The target is a PqqD family protein from Actinomycetes.

Target sequence: MYSLSKAITWNDVDDGAVILVHGTGEYLHIDSATCYAVQRLVNGSTLSQLIDELSKRYQEVTPEQLYSDYEDVLRILVGKGILEELQ

Starting nanobody, numbered sequentially along the chain: QVQLQESGGGLVQPGGSLRLSCAASGSTSNIIIRGWYRQAPGKQREQVATIASGGRINYADSVKGRFTISRDNAKNTVYLQMNSLKPEDTAVYYCNAISRLHPGIHEPSWGQGTQVTVSS

Modelled complex:
């Protein structure tokens, strides 16, 4: 379970979003696919549920590779203070 | 995270030269583009020159033939050689790096800026 940190500003742009982290002043750009994944996870989807959905869309990538890729995305976004992991 | 340290700005007469340096430290292996931008009072920040990790270079039309971007990968440093300086080149010059943290996630880093003043 994940939530968006309260200490960020999320700005949609044409090809994704630009996220400002308030405490550090850092910016990240994330693409549309990453935005979609974040929105699903903060709205209650599990990573496994997300990967099941994405596997239909990205048939040339194994579900294991997708899971690993999005685990890395989540680690980065938690480490940057954009996402918070909930119990 | 990437930290950028600029140096080399100053006051110079028209026709003179300056060389700006931008040293990068931290997680520099993920940098895919380095560049120089400038902002004059009352104007928007504009791109001056960029160099991609693969070596592709781009210049703004206003500086072509006068400015040269180069790099020293061993020192993690990018240079901007500015020749034939004009009063219109007066601005705060910022170095920039774009890091690719993951496919679809990019992080810009900016230096503090260095003032270049070309005064007649």
């Amino acid at each position: 379970m994940y939530s968006l940190s309260k200490a960020i500003t999320w700005n949609d742009v044409d090809d994704g979003a630009v996220i400002l982290v308030h405490g550090t002043g850092e910016y990240l750009h994330i693409d549309s696919a990453t935005c979609y994944a974040v929105q699903r996870l903060v709205n209650g989807s599990t990573l496994s549920q997300l990967i099941d959905e994405l596997s239909k869309r990205y048939q040339e990538v194994t579900p294991e590779q997708l899971y690993s890729d999005y685990e890395d995305v989540l680690r980065i976004l938690v480490g940057k203070g954009i996402l918070e992991e909930l119990q | 995270q990437v930290q950028l340290q600029e140096s080399g700005g100053g006051l110079v007469q028209p026709g003179g030269s300056l060389r700006l340096s931008c040293a990068a430290s931290g997680s520099t292996s993920n940098i895919i583009i380095r560049g120089w931008y400038r902002q004059a009072p009352g104007k928007q920040r504009e791109q001056v020159a960029t160099i991609a990790s693969g070596g592709r270079i781009n210049y703004a039309d206003s500086v072509k033939g006068r400015f040269t971007i180069s790099r020293d990968n061993a020192k993690n440093t990018v240079y901007l050689q500015m020749n034939s300086l004009k009063p219109e080149d007066t601005a705060v010059y910022y170095c920039n790096a774009i890091s690719r943290l993951h496919p679809g996630i990019h992080e810009p880093s900016w230096g503090q800026g260095t003032q270049v003043t070309v005064s007649s």

Nothing is measured in the laboratory; every structure and outcome is a computed prediction.

## Trial 1

L101M, G104S and E107M alter the binder's CDR3 loop. L101 packs against target I76, G104 forms a backbone hydrogen bond with D31, and E107 touches L28 and pairs with K80 near the like-charged E26. Compared with the starting design, the variant shows a predicted loss of affinity. No reliable pose emerges to explain it, and the start remains the working design.

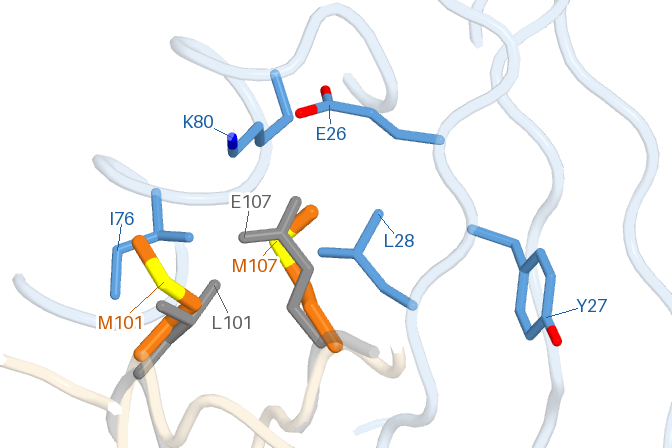
E107M and L101M near target E26, L28, I76 and K80, with old side chains gray, new ones orange and target residues blue. Each close-up shows one of several predicted models, with close polar atoms joined by dashes; some don't hold up in repeat predictions, and the text doesn't count them.

## Trial 2

G104N and E107Q place amides at the positions contacting target D31 and K80. Predicted association is disfavored relative to the working design. The pose is uncertain, so neither replacement can be singled out, and both are dropped.

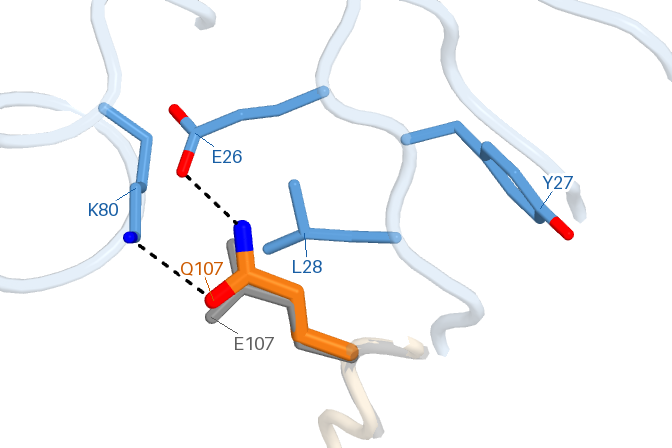
E107Q near target E26, L28 and K80.

## Trial 3

G104K lengthens the residue bonded to target D31, and P108A replaces a proline resting on Y27. The modelled grip tightens, and this becomes the working design. K104 keeps the backbone bond, adds a salt bridge to D31 and packs against V73. A108 hydrogen-bonds to the Y27 backbone, plausibly using the amide hydrogen that proline lacks. Binder I105 also reaches target I76 and L77.

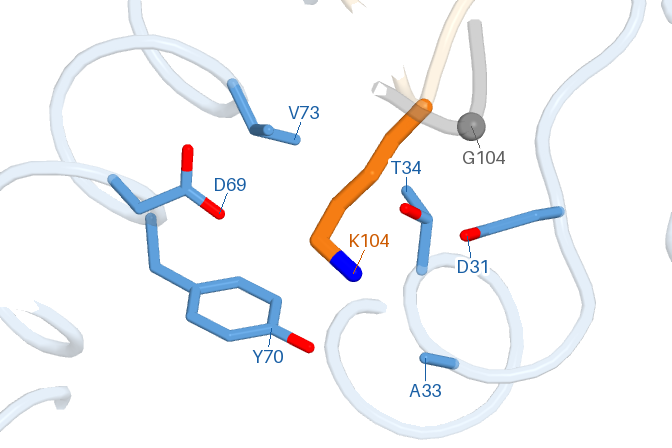
G104K near target D31, Y70 and V73.

## Trial 4

E107Q neutralizes the residue between target E26 and K80, while A108G trims the one paired with Y27. Predicted binding stays put, and neither is adopted. Q107 hydrogen-bonds to K80 and G108 retains the backbone bond. Relief of repulsion from E26 may offset the lost salt bridge.

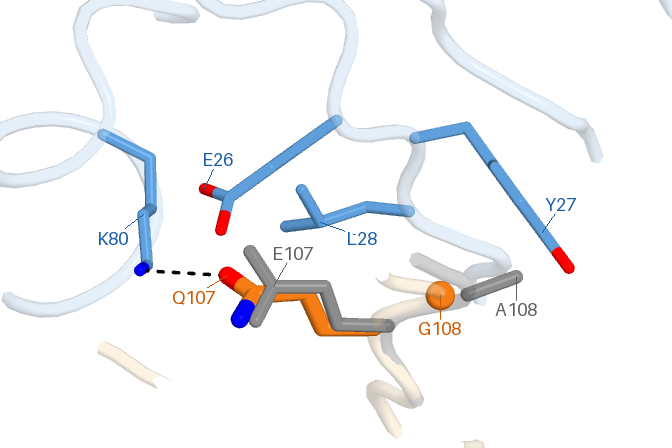
E107Q and A108G near target E26, Y27 and K80.

## Trial 5

K104E reverses the charge facing target D31, E107Q removes the charge facing K80, and I105L reshapes a side chain nestled among L28, I30, V73, I76 and L77. The target is predicted to be engaged far worse than by the working design, which stands. Without a dependable pose, repulsion from D31 and a poorer hydrophobic fit are only possibilities.

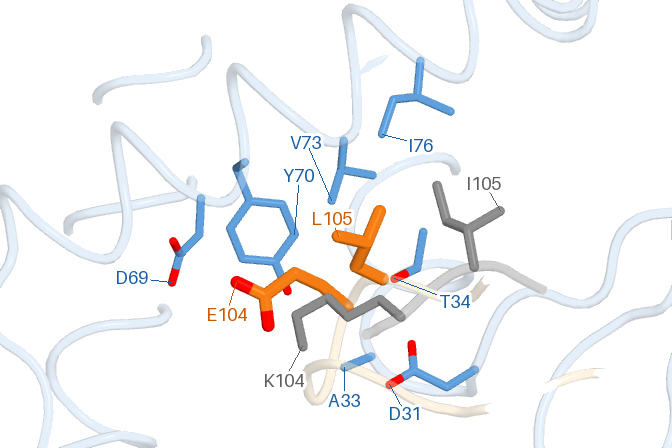
K104E and I105L near target D31, V73 and I76.

## Trial 6

K104R and E107D preserve the charges paired with target D31 and K80. Computed affinity is about the same, and the working design is retained. Both salt bridges survive; R104 also reaches D69, while the shorter D107 loses contact with L28. These positions appear to tolerate some change in length.

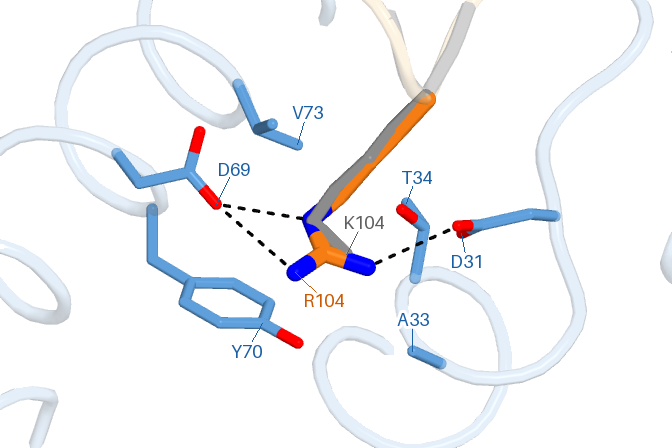
K104R near target D31, D69 and V73.

## Trial 7

H102I replaces a histidine that hydrogen-bonds to target D69 and leans on V73 and I76. I105F enlarges the residue in the hydrophobic patch. The variant shows a large predicted loss of affinity and is discarded. Its placement is unresolved, but isoleucine cannot make the side-chain hydrogen bond, and phenylalanine may crowd the patch.

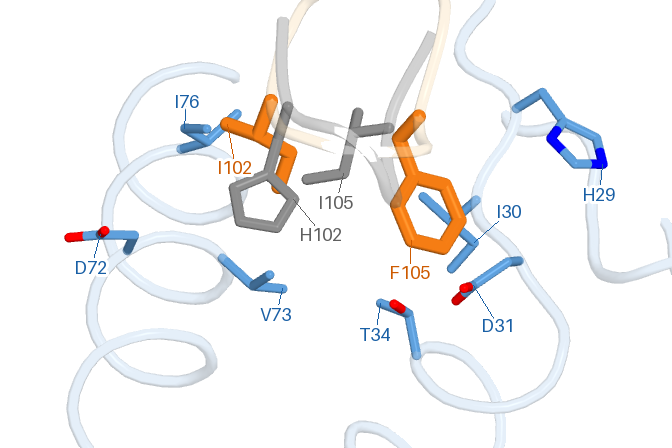
I105F and H102I, superposed on the earlier design's pose, near target I30, V73 and I76.

## Trial 8

L101F, K104R and I105A alter the contacts with target I76, D31 and the hydrophobic patch, respectively. Modelled association is strongly disfavored, and the variant is set aside without a credible pose. R104 is tolerated in trial 6, so suspicion falls on the bulkier F101 or on A105 leaving the patch unfilled.

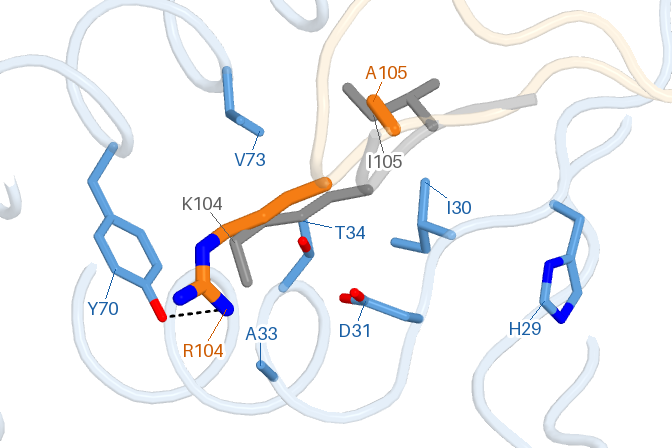
K104R and I105A near target I30, D31 and V73.

## Trial 9

I57T, in CDR2, and P103R replace residues with no persistent target contact; E107Q again neutralizes the residue between target E26 and K80. The predicted grip tightens, and all three enter the working design. R103 forms a salt bridge with D69, Q107 hydrogen-bonds to E26 and K80, and K104 gains contact with Y70. T57 still makes no lasting contact. The new charge pair is a plausible contributor, though it is not isolated.

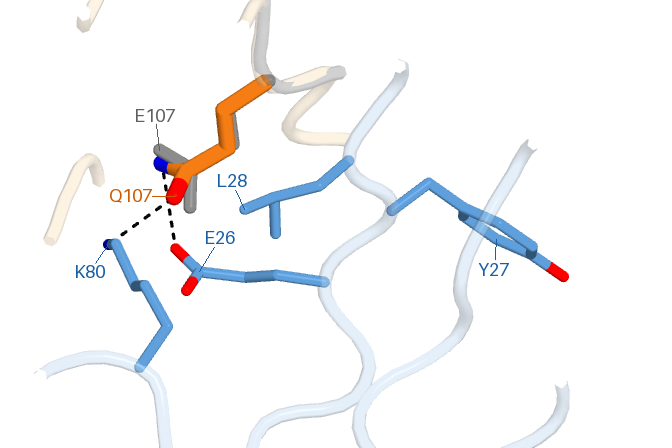
E107Q near target E26, L28 and K80.

## Trial 10

L101W enlarges the residue on target I76, and H106Y replaces one whose backbone pairs with H29. Predicted binding falls sharply, and neither is kept. No trustworthy pose results, though the larger rings may be hard to accommodate.

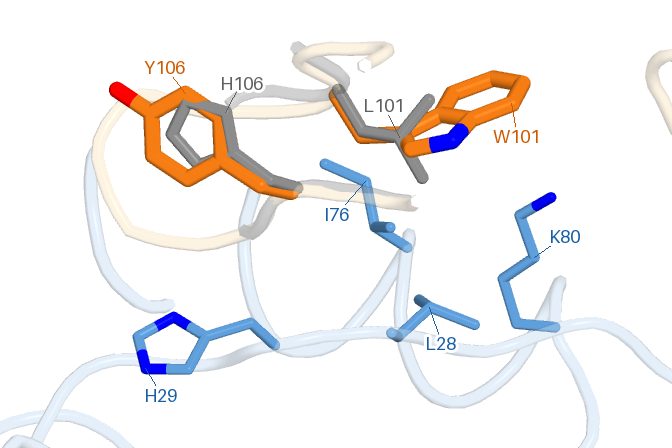
L101W and H106Y near target H29 and I76.

## Trial 11

K104G removes the side chain contacting target D31, Y70 and V73, and Q107E restores the charge between E26 and K80. The target is predicted to be engaged about as well as by the working design, which is unchanged. G104 keeps the backbone bond to D31, and E107 regains its salt bridge to K80. The lysine thus seems dispensable here, perhaps because R103 supplies a charge pair nearby.

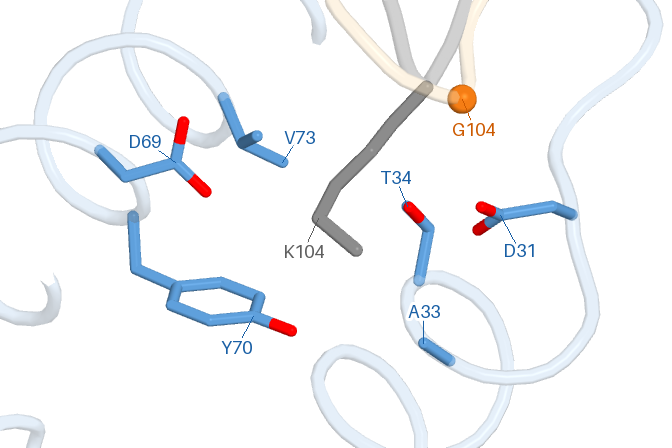
K104G near target D31, Y70 and V73.

## Trial 12

L101K and I105N put polar groups at the hydrophobic contacts around target I76, while R103A removes the partner of D69. Computed affinity is much lower, so the variant is dropped. No pose is well defined; losing both nonpolar packing and a salt bridge is a likely cause.

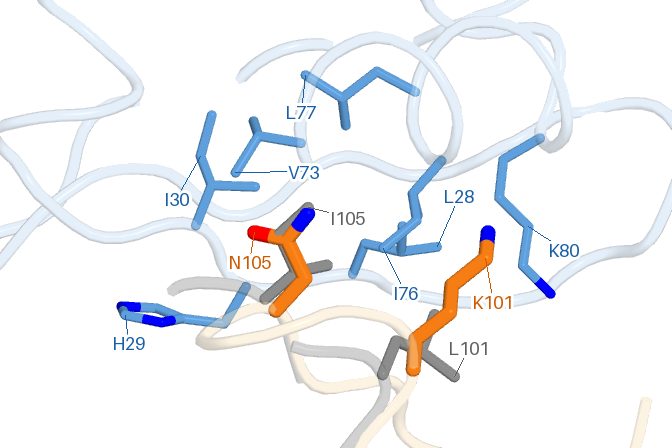
I105N and L101K, superposed on the earlier design's pose, near target L28, V73 and I76.

## Trial 13

R103K exchanges the basic residue facing target D69, and H106F replaces the one paired with H29. Relative to the working design, predicted affinity shows a large loss, and neither is retained. The salt bridge and backbone bond both persist, but binder H102 and K104 lose their hydrogen bonds to target D69 and Y70. The loop may be shifted, although these contacts hardly explain so large an effect.

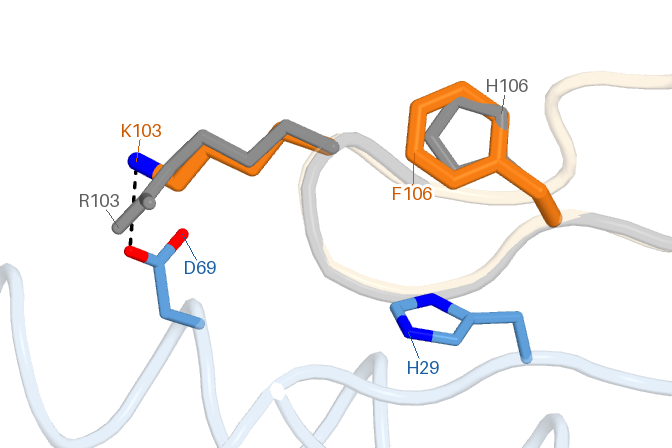
H106F and R103K near target H29 and D69.

## Trial 14

H106T and A108G shrink the residues whose backbones pair with target H29 and Y27. Modelled association is favored, and this becomes the working design. Both bonds remain, and Y27 gains a hydrogen bond from binder N96 and packing from framework W110. Threonine suits extended strands and may steady the pairing. A108G brings no gain alongside E107Q in trial 4, which points tentatively to T106 or the combination.

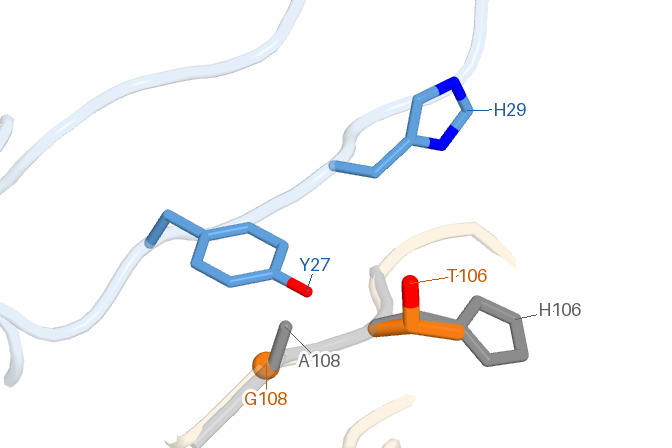
H106T and A108G near target Y27 and H29.

## Trial 15

R103W replaces the partner of target D69, G108P alters the residue bonded to Y27, and S109T changes one that only grazes E26 and Y27. The predicted grip loosens greatly, and all are discarded. W103 and P108 merely pack against D69 and Y27, while T109 has no stable contact. Binder N96 and Q107 also lose hydrogen bonds to Y27 and K80. The missing salt bridge and interrupted backbone pairing probably both contribute.

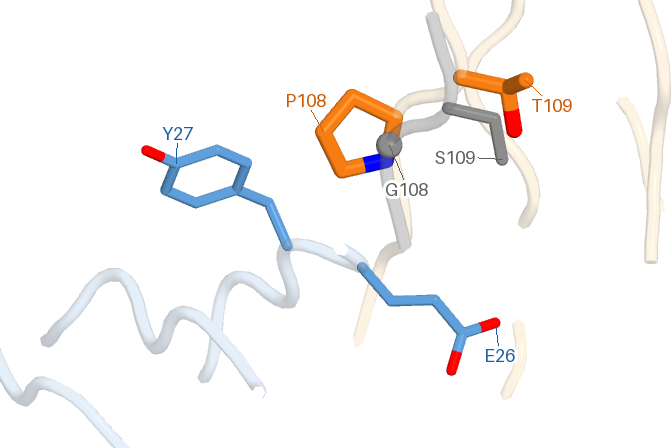
G108P and S109T near target E26 and Y27.

## Trial 16

L101H, H102Y and K104F place new rings at positions contacting target I76, D69 and D31, respectively. Predicted binding drops steeply, and the working design stands. The pose is indeterminate, but added bulk may fit poorly against the target helix bearing D69 and I76.

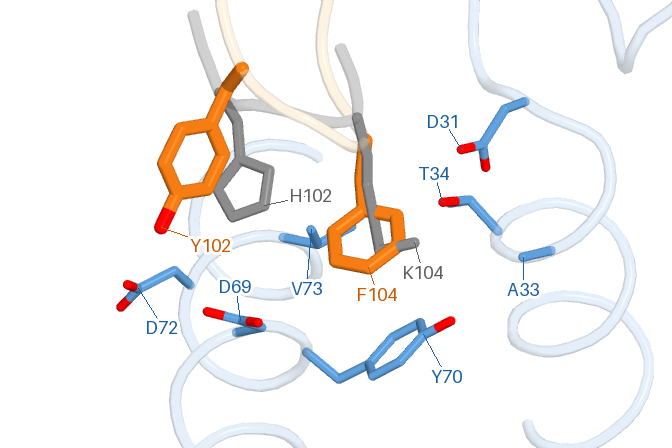
K104F and H102Y near target D31, D69 and V73.

## Trial 17

L101G removes the side chain on target I76, and G108I adds a branched one beside Y27. The target is predicted to be engaged far worse, and neither is kept. No convincing pose is obtained; lost packing at 101 or crowding at 108 could be responsible.

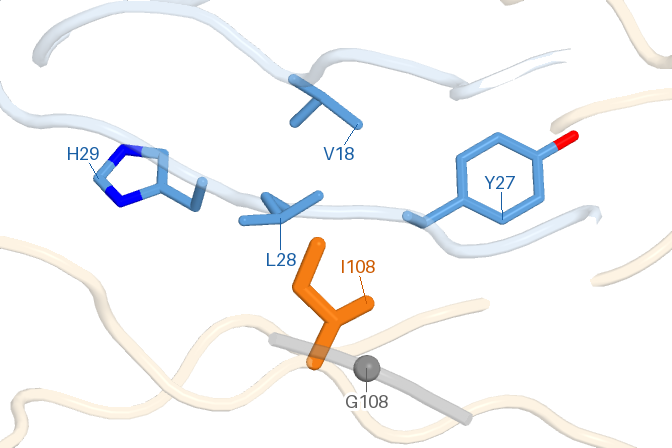
G108I near target V18, Y27 and H29.

## Design and target preferences

The best design comes from trial 14 and carries I57T, P103R, G104K, H106T, E107Q and P108G. Its interface is modelled with confidence, and it is predicted to bind far better than the start.

Final sequence: QVQLQESGGGLVQPGGSLRLSCAASGSTSNIIIRGWYRQAPGKQREQVATIASGGRTNYADSVKGRFTISRDNAKNTVYLQMNSLKPEDTAVYYCNAISRLHRKITQGSWGQGTQVTVSS

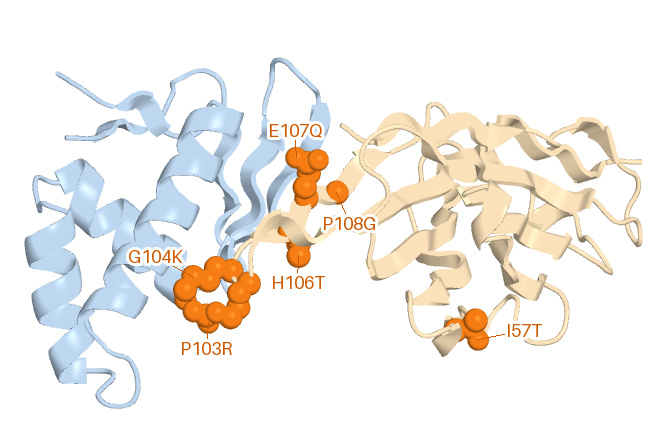
The final complex, with the target pale blue, the binder pale orange and side chains differing from the start as orange spheres.

The predictions favor a CDR3 whose backbone at 104, 106 and 108 pairs with target D31, H29 and Y27. Threonine suits 106, and glycine or alanine suits 108, with binder N96 and W110 also contacting Y27 in the best design. They favor keeping I105 in the patch formed by target L28, I30, V73, I76 and L77, with L101 and H102 against the helix. Every variant altering one of these three fares worse, although always with other replacements present.

Around target D69 and D31, the preference is for arginine at 103 and lysine at 104, where arginine or glycine is also tolerated in the backgrounds tried. Position 107 accepts glutamine, glutamate or aspartate facing target K80. With the same caution about combined replacements, the predictions argue against proline or a bulky residue at 108, an acid at 104, and phenylalanine, tyrosine or tryptophan at positions 101 to 106.